Nanobody design against a cupin domain-containing protein from Saliphagus

Target sequence: MTDREPVVRRESEVEYEGVDAAAGLRKGVLVDETDGAPTFALRRFTLEAGAEVPKHTNEVEHEQYVLDGEYVVGIEGDEHEVSAGDSLLIPAGAVHWYRNEGDEQGAFLCAVPNGNDEIELVE

Starting nanobody, numbered sequentially along the chain: QVKLEESGGGLVQAGRSLRLSCAASEHAFSLNVMGWFRQAPGKERESVAVITSIRDIASYADSVKGRFTISRDNAKKTLYLQMNSLKPEDTAVYYCAAAPEILSTDVSWGQGTQVTVSS

Predicted structure:
């Protein structure tokens, strides 16, 4: 993983996969460490109408930008309605969840640090 | 190496209880997310219960909420699923899973253990 060449990934080239823990959430990795990005990964998610991401925590912060739609994000007991153009910081360790109770698909970008893999390499 | 081994499945009468265990390698147990999924014949694999190790936050599918409990034993590196008030609809192969985060699409799976609930 030492390729330092620039990457331009066209929208049509992004492969989306369903997220096993969250029916109705699909994930597209836009660029990440396998492309030579050393610090964080950029991912795009779509959240179908009626879909939920269950309550959880992360080891690292997630920074998000809402691309489309309207949905609810719960963070530490407070609910936040978000819509296209909004930005979110979900701190490391914060309990959060997502719920799209509307009639339209939501979508967001998510940047996440690569540090997860480094922590997990030590056994 | 991520390794997951399920045990505790079997044939059980409706209304009874069963406890599944998943022995996990140290690397698997160090991942932030562990969970139980199940797959009934002819159906897609579905999430049953998930726990994130940061603050031990557990979440459950609606169909099992109030009946099933997911837990972790850090000393034994073992994930459990306590299944109470079992119904025939709970019949499935149950899989232990581990991943770095709940949004992961690259999930490590065990081989599965059959649970059959007779009426």
């Amino acid at each position: 993983m030492t390729d330092r060449e620039p990457v331009v990934r066209r929208e049509s080239e992004v492969e989306y996969e369903g997220v096993d823990a969250a029916a109705g959430l699909r994930k597209g990795v836009l660029v990440d460490e396998t492309d030579g990005a050393p610090t964080f990964a950029l991912r795009r998610f779509t959240l179908e109408a009626g879909a939920e991401v269950p309550k959880h925590t992360n080891e690292v912060e997630h920074e998000q930008y809402v691309l489309d739609g309207e949905y609810v994000v719960g963070i530490e007991g407070d609910e936040h309605e978000v819509s296209a153009g909004d930005s979110l910081l979900i701190p490391a360790g914060a309990v959060h969840w997502y719920r799209n109770e509307g009639d339209e698909q939501g979508a967001f970008l998510c940047a996440v640090p690569n540090g997860n893999d480094e922590i997990e390499l030590v056994e | 190496q991520v390794k997951l081994e399920e045990s505790g499945g079997g044939l059980v009468q409706a209304g009874r209880s069963l406890r599944l265990s998943c022995a996990a390698s140290e690397h698997a147990f160090s991942l932030n997310v562990m969970g139980w999924f199940r797959q009934a014949p002819g159906k897609e694999r579905e999430s049953v219960a998930v726990i994130t190790s940061i603050r031990d936050i557990a979440s459950y599918a609606d169909s099992v909420k109030g009946r099933f409990t997911i837990s972790r034993d850090n000393a034994k590196k073992t994930l459990y699923l306590q299944m109470n008030s079992l119904k025939p609809e709970d019949t499935a192969v149950y899989y232990c899973a581990a991943a770095p985060e709940i949004l992961s699409t690259d999930v490590s799976w065990g081989q599965g253990t059959q649970v059959t609930v007779s009426s």

All structures and binding effects described here are computed predictions, not measurements.

Step 1. The nanobody changes V50->S in CDR2 and S104->K in CDR3 came out far behind the starting design in the prediction. V50 had only grazed target A21, and S104 had brushed target V19, D20 and K27. The variant could not be docked with confidence. A lysine near K27 may have been repelled, but the loss could equally have come from position 50.

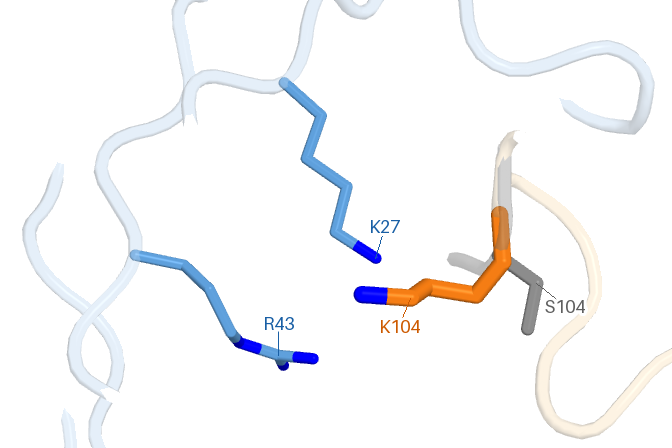
S104->K near target K27 and R43, with the variant laid onto the earlier pose (old side chain gray, new one orange, target residues blue). The close-ups each come from a single predicted structure, whose polar contacts are dashed; the text follows the consensus of the predictions, so the two can differ.

Step 2. With R55->N in CDR2 and I102->H in CDR3, predicted binding was greatly reduced, and no reliable pose emerged. R55 had formed a salt bridge with target E76, hydrogen-bonded to the G93 backbone and rested on T57. I102 had packed against target A21, P54 and H56. The pair removed a positive charge and made an aliphatic contact more polar, and either could have been costly.

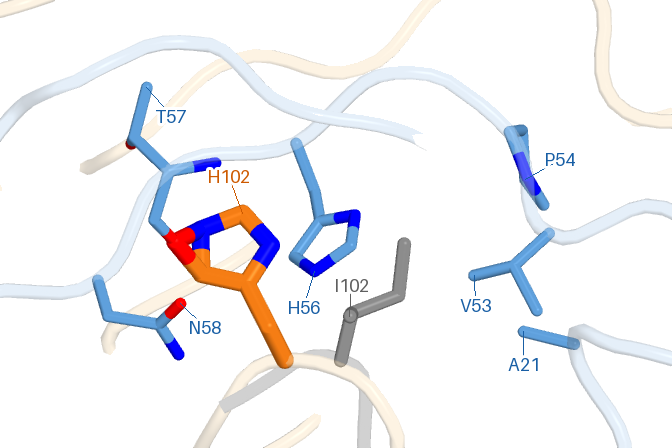
I102->H beside target A21, P54 and H56.

Step 3. S59->T in CDR2 ranked far worse than the starting design. The serine had hydrogen-bonded to the backbone of target K55, whereas the variant had no dependable placement. Threonine keeps the hydroxyl, so its added methyl group may have crowded the site or turned the hydroxyl away from its partner.

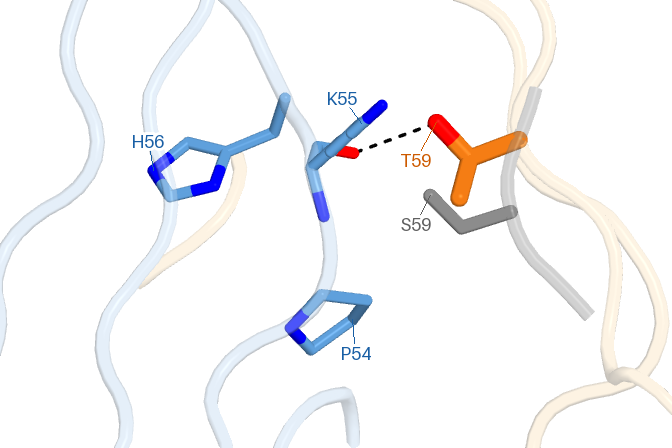
S59->T beside target P54, K55 and H56.

Step 4. Together, A58->Q in CDR2 and V107->H in CDR3 were predicted to impair binding severely. A58 had made only marginal contact with target K55, as had V107 with target D20. Both replacements were larger and more polar, but with the new pose uncertain, those faint contacts did not explain the loss.

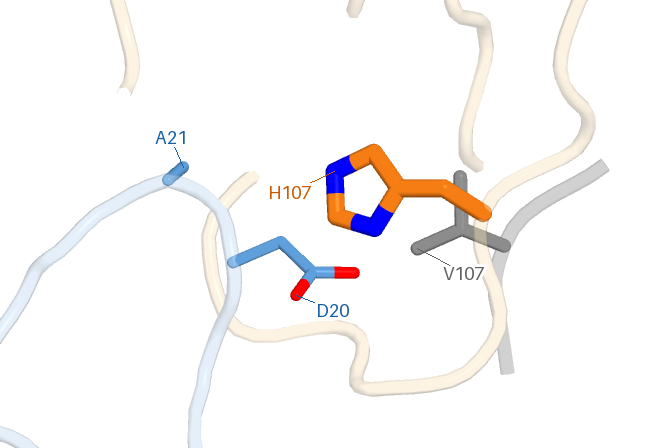
V107->H near target D20 and A21.

Step 5. N32->A in CDR1, paired with R55->Q, came out far behind in the prediction and gave no trustworthy complex. N32 had hydrogen-bonded to the backbone of target T57 and packed on E59. Alanine cannot make that side-chain bond, and neutral glutamine cannot replace the salt bridge to target E76. As in step 2, the effect of losing the charge was not isolated.

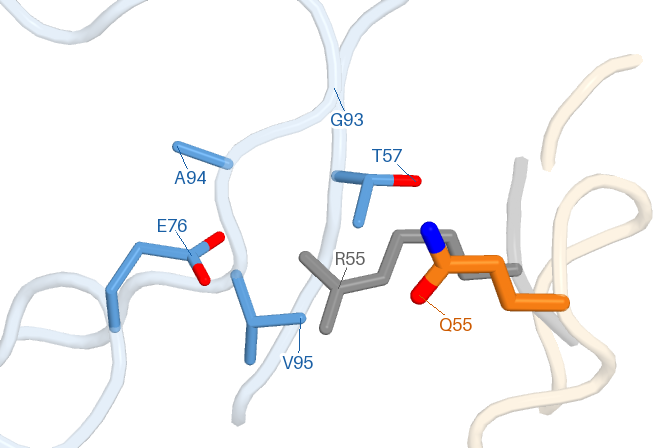
R55->Q near target T57, E76 and G93.

Step 6. With I57->V in CDR2 and I102->L, predicted binding was improved, and both changes were carried forward in the running best. V57 kept the isoleucine's contacts with target K55, T57 and V95, while L102 still lay against target A21, P54 and H56. Next door, nanobody L103 gained a contact with target L25. Reshaping these side chains while keeping them hydrophobic may have let the loops seat better, though neither change could be credited alone.

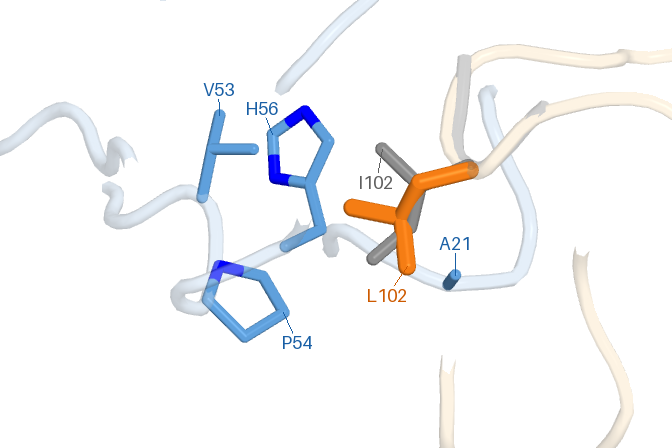
I102->L among target A21, V53, P54 and H56.

Step 7. V57->N ranked far worse than the running best, leaving the model unsure where the nanobody sat. Valine had covered a patch formed by target K55, T57 and V95. Despite their polar groups, lysine and threonine offer carbon surfaces for packing, and an amide of similar size to valine was probably a poor partner for them.

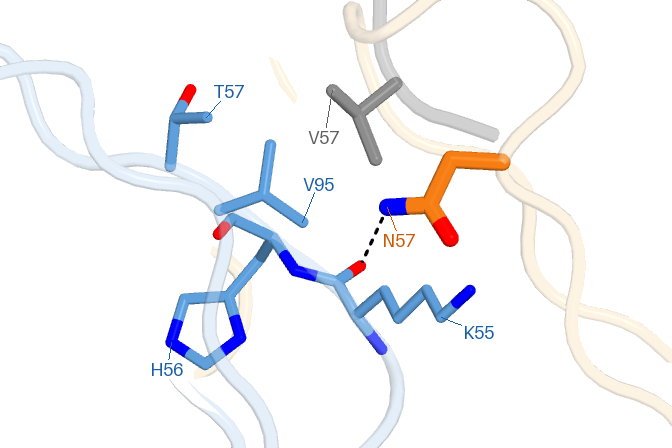
V57->N beside target K55, T57 and V95.

Step 8. I54->R in CDR2, combined with the reversion L102->I, came out behind in the prediction. R54 kept the backbone hydrogen bond to target T57 and the packing on T57 and E59, and it added a salt bridge to E59 and a contact with G93. I102 touched the same target residues as leucine had. Nanobody V107 gained packing on target D20, but L103 lost target L25, echoing step 6 and hinting that leucine at 102 helped position its neighbor. The extra salt bridge did not make the pair favorable.

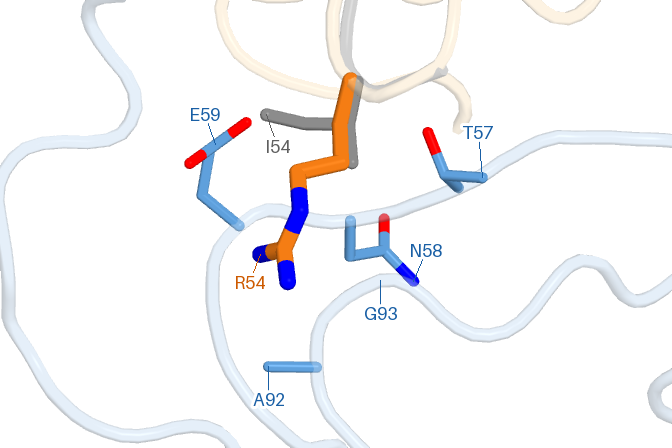
I54->R near target T57, E59 and G93.

Step 9. The CDR2 changes T52->S and S59->R were predicted to impair binding heavily, and no convincing pose was found. T52 had packed on target H56 and hydrogen-bonded to both the backbone and side chain of T57. Serine lacks the methyl group that may have supported this arrangement. Arginine at 59 put a long, charged side chain by target K55, where even threonine had fared badly.

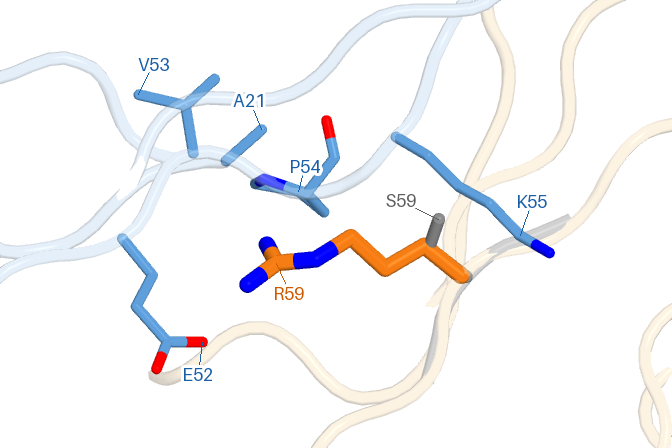
S59->R, laid onto the earlier pose, near target E52, P54 and K55.

Step 10. For V57->W, predicted binding was sharply reduced. The valine's packing on target K55, T57 and V95 gave way to an unresolved binding mode. Tryptophan is largely hydrophobic but probably too bulky here. Taken with step 7, this suggested that the patch needed a side chain both compact and nonpolar.

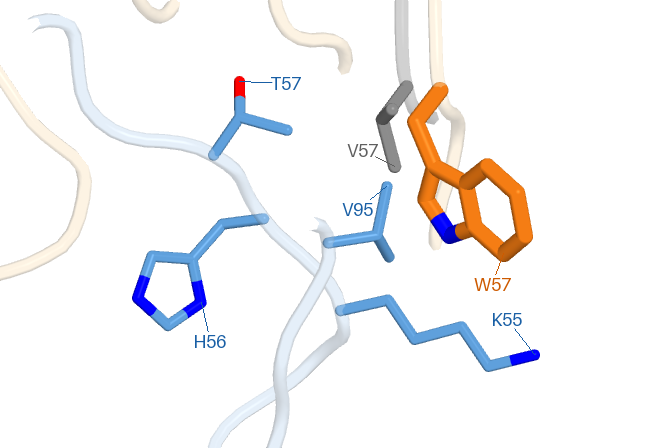
V57->W beside target K55, T57 and V95.

Step 11. L103->M in CDR3 ranked better and became part of the running best. Methionine preserved the packing on target L25 and F45, although the backbone hydrogen bond to target K27 was lost. The contacts alone did not explain the gain, but a flexible, unbranched side chain may have fitted this hydrophobic site more closely, and sulfur often packs well against aromatic rings.

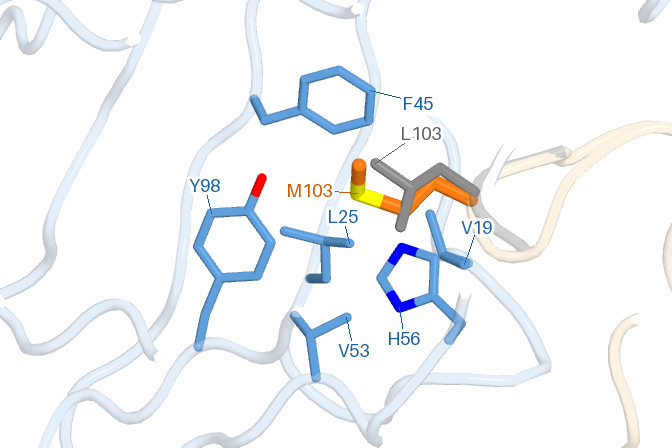
L103->M among target L25, F45, V53 and Y98.

Step 12. The CDR3 pair E101->V and S104->N ranked far worse, with no credible placement on the target. E101 had formed salt bridges with target K27 and R43, although it also lay close to the like-charged D117. S104 had only skimmed target V19, D20 and K27. Losing the salt bridges plausibly outweighed any relief from repulsion, but the change at 104 may also have contributed.

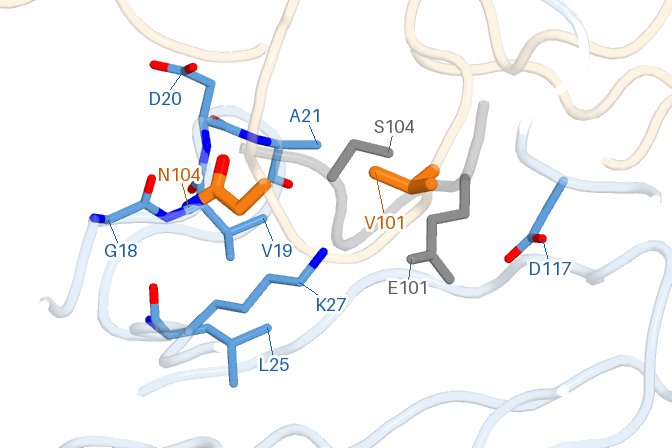
E101->V and S104->N, laid onto the earlier pose, near target D20, K27 and D117.

Step 13. N32->Y with I54->S came out far behind the running best in the prediction. Y32 packed on target I119 and gave up the asparagine's contacts with T57 and E59. S54 held no stable contact, where isoleucine had engaged those same two residues. Nanobody T52 and V57 also lost their hold on target T57, suggesting that CDR2 had shifted away from that loop.

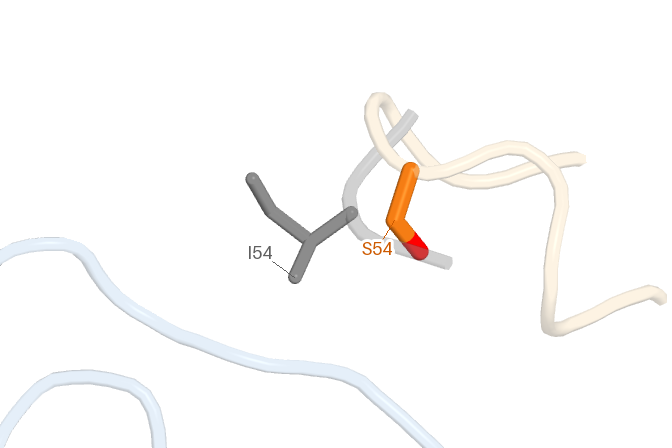
I54->S, with the old binder laid onto the new pose and no target residue close enough to draw.

Step 14. Predicted binding was greatly reduced by V57->L together with T105->Y in CDR3, and the complex could not be modelled reliably. T105 had nestled against target E17, V19 and K27, where an aromatic ring may not have fitted. Leucine branches farther from the backbone than valine or isoleucine, so it may also have sat poorly on target K55, T57 and V95.

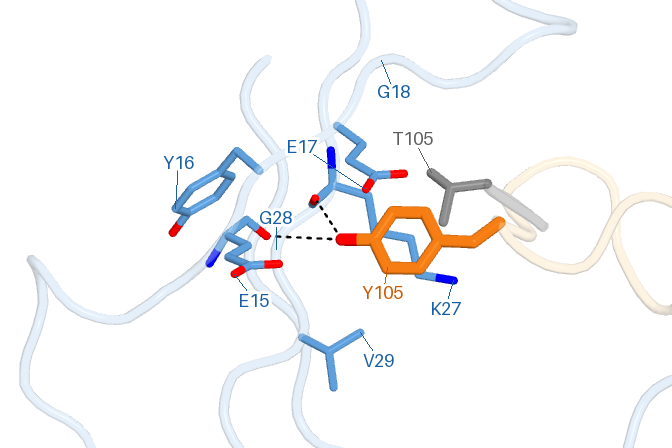
T105->Y near target E17, G18 and K27.

Step 15. I54->S on its own ranked worse than the running best. Serine retained the backbone hydrogen bond to target T57 but lost the packing on T57 and E59, which suggested that the isoleucine side chain supplied useful surface contact. The milder drop than in step 13 implied that N32->Y had added to the damage there.

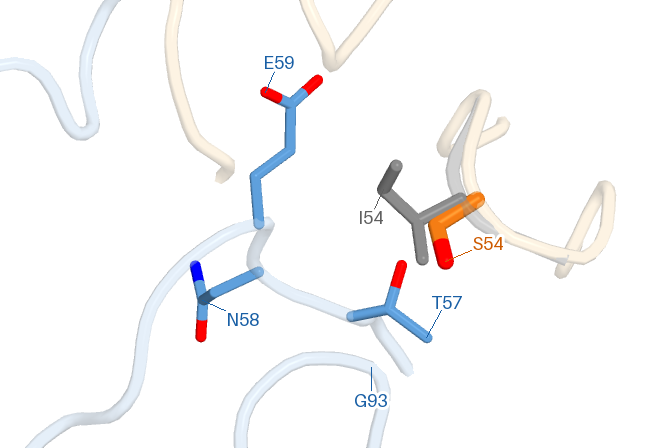
I54->S beside target T57, N58 and E59.

Step 16. R55->K left predicted binding essentially unchanged, and the running best kept its arginine. Lysine reproduced both the salt bridge to target E76 and the hydrogen bond to the G93 backbone. This was consistent with a site that favored a long, positively charged side chain without requiring arginine itself.

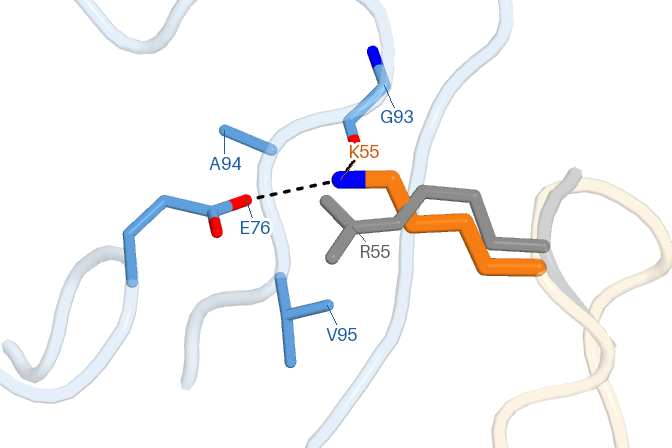
R55->K near target E76 and G93.

Step 17. The CDR3 changes A99->M and D106->N came out ahead in the prediction, and both were kept. Neither original residue had held a persistent target contact. M99 now just reached target A21, and N106 packed on I119. Elsewhere in the nanobody, E101 gained a hydrogen bond to target H62, S104 gained one to D117, and V107 packed on D20, while T52 lost its bond to the T57 backbone. Removing a negative charge may have eased the approach to the acidic D117–E120 stretch, though the two changes were not separated.

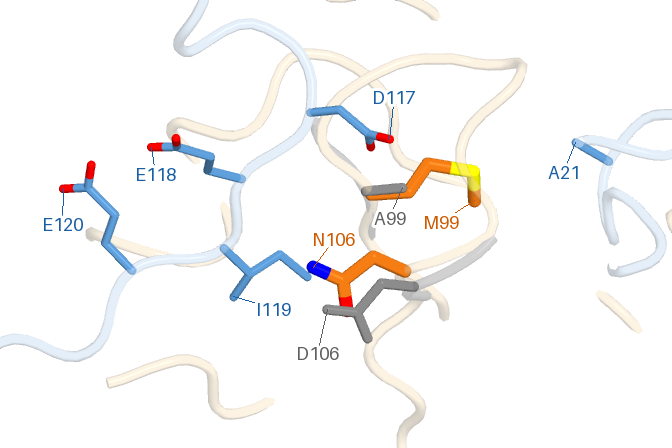
D106->N and A99->M with target A21 and D117 to E120.

The best design overall was that of step 17, which carried I57->V, A99->M, I102->L, L103->M and D106->N. It ranked far better than the start and had a confidently predicted interface.

Final nanobody: QVKLEESGGGLVQAGRSLRLSCAASEHAFSLNVMGWFRQAPGKERESVAVITSIRDVASYADSVKGRFTISRDNAKKTLYLQMNSLKPEDTAVYYCAAMPELMSTNVSWGQGTQVTVSS

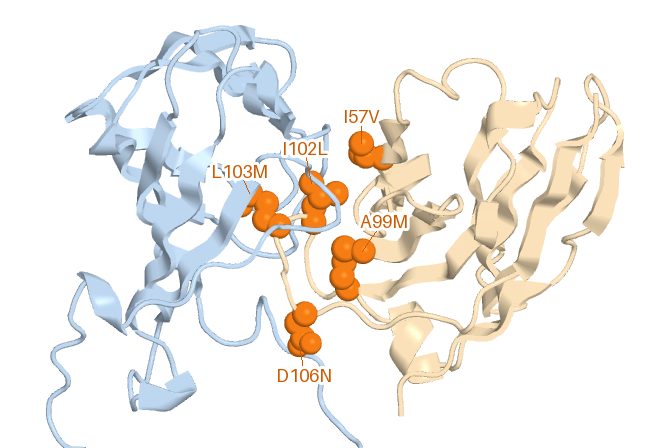
The whole final complex, with the target pale blue, the binder pale orange and the side chains that differ from the start as orange spheres.

Along the target's K55–E59 loop, the predictions favored serine at nanobody position 59, isoleucine at 54 and a compact aliphatic residue such as valine at 57. Either arginine or lysine suited position 55, opposite target E76. Nanobody N32 and T52 supplied hydrogen bonds to this loop and appeared worth keeping, although they were changed only in pairs.

In CDR3, the predictions favored methionine at 103 against target L25, F45 and V53. The best design also had leucine at 102 against target A21, P54 and H56, glutamate at 101 opposite R43, small polar residues at 104 and 105, and methionine at 99 together with a neutral asparagine at 106 near the target's acidic tail. Nanobody F37, V107 and W109 covered target D20, while L31 and P100 joined N106 on target I119.

The clearest changes to avoid, according to the predictions, were asparagine or tryptophan at 57, serine at 54 and even the small enlargement to threonine at 59. Removing the charge at 55 or 101 also looked risky, on the weaker evidence of paired changes.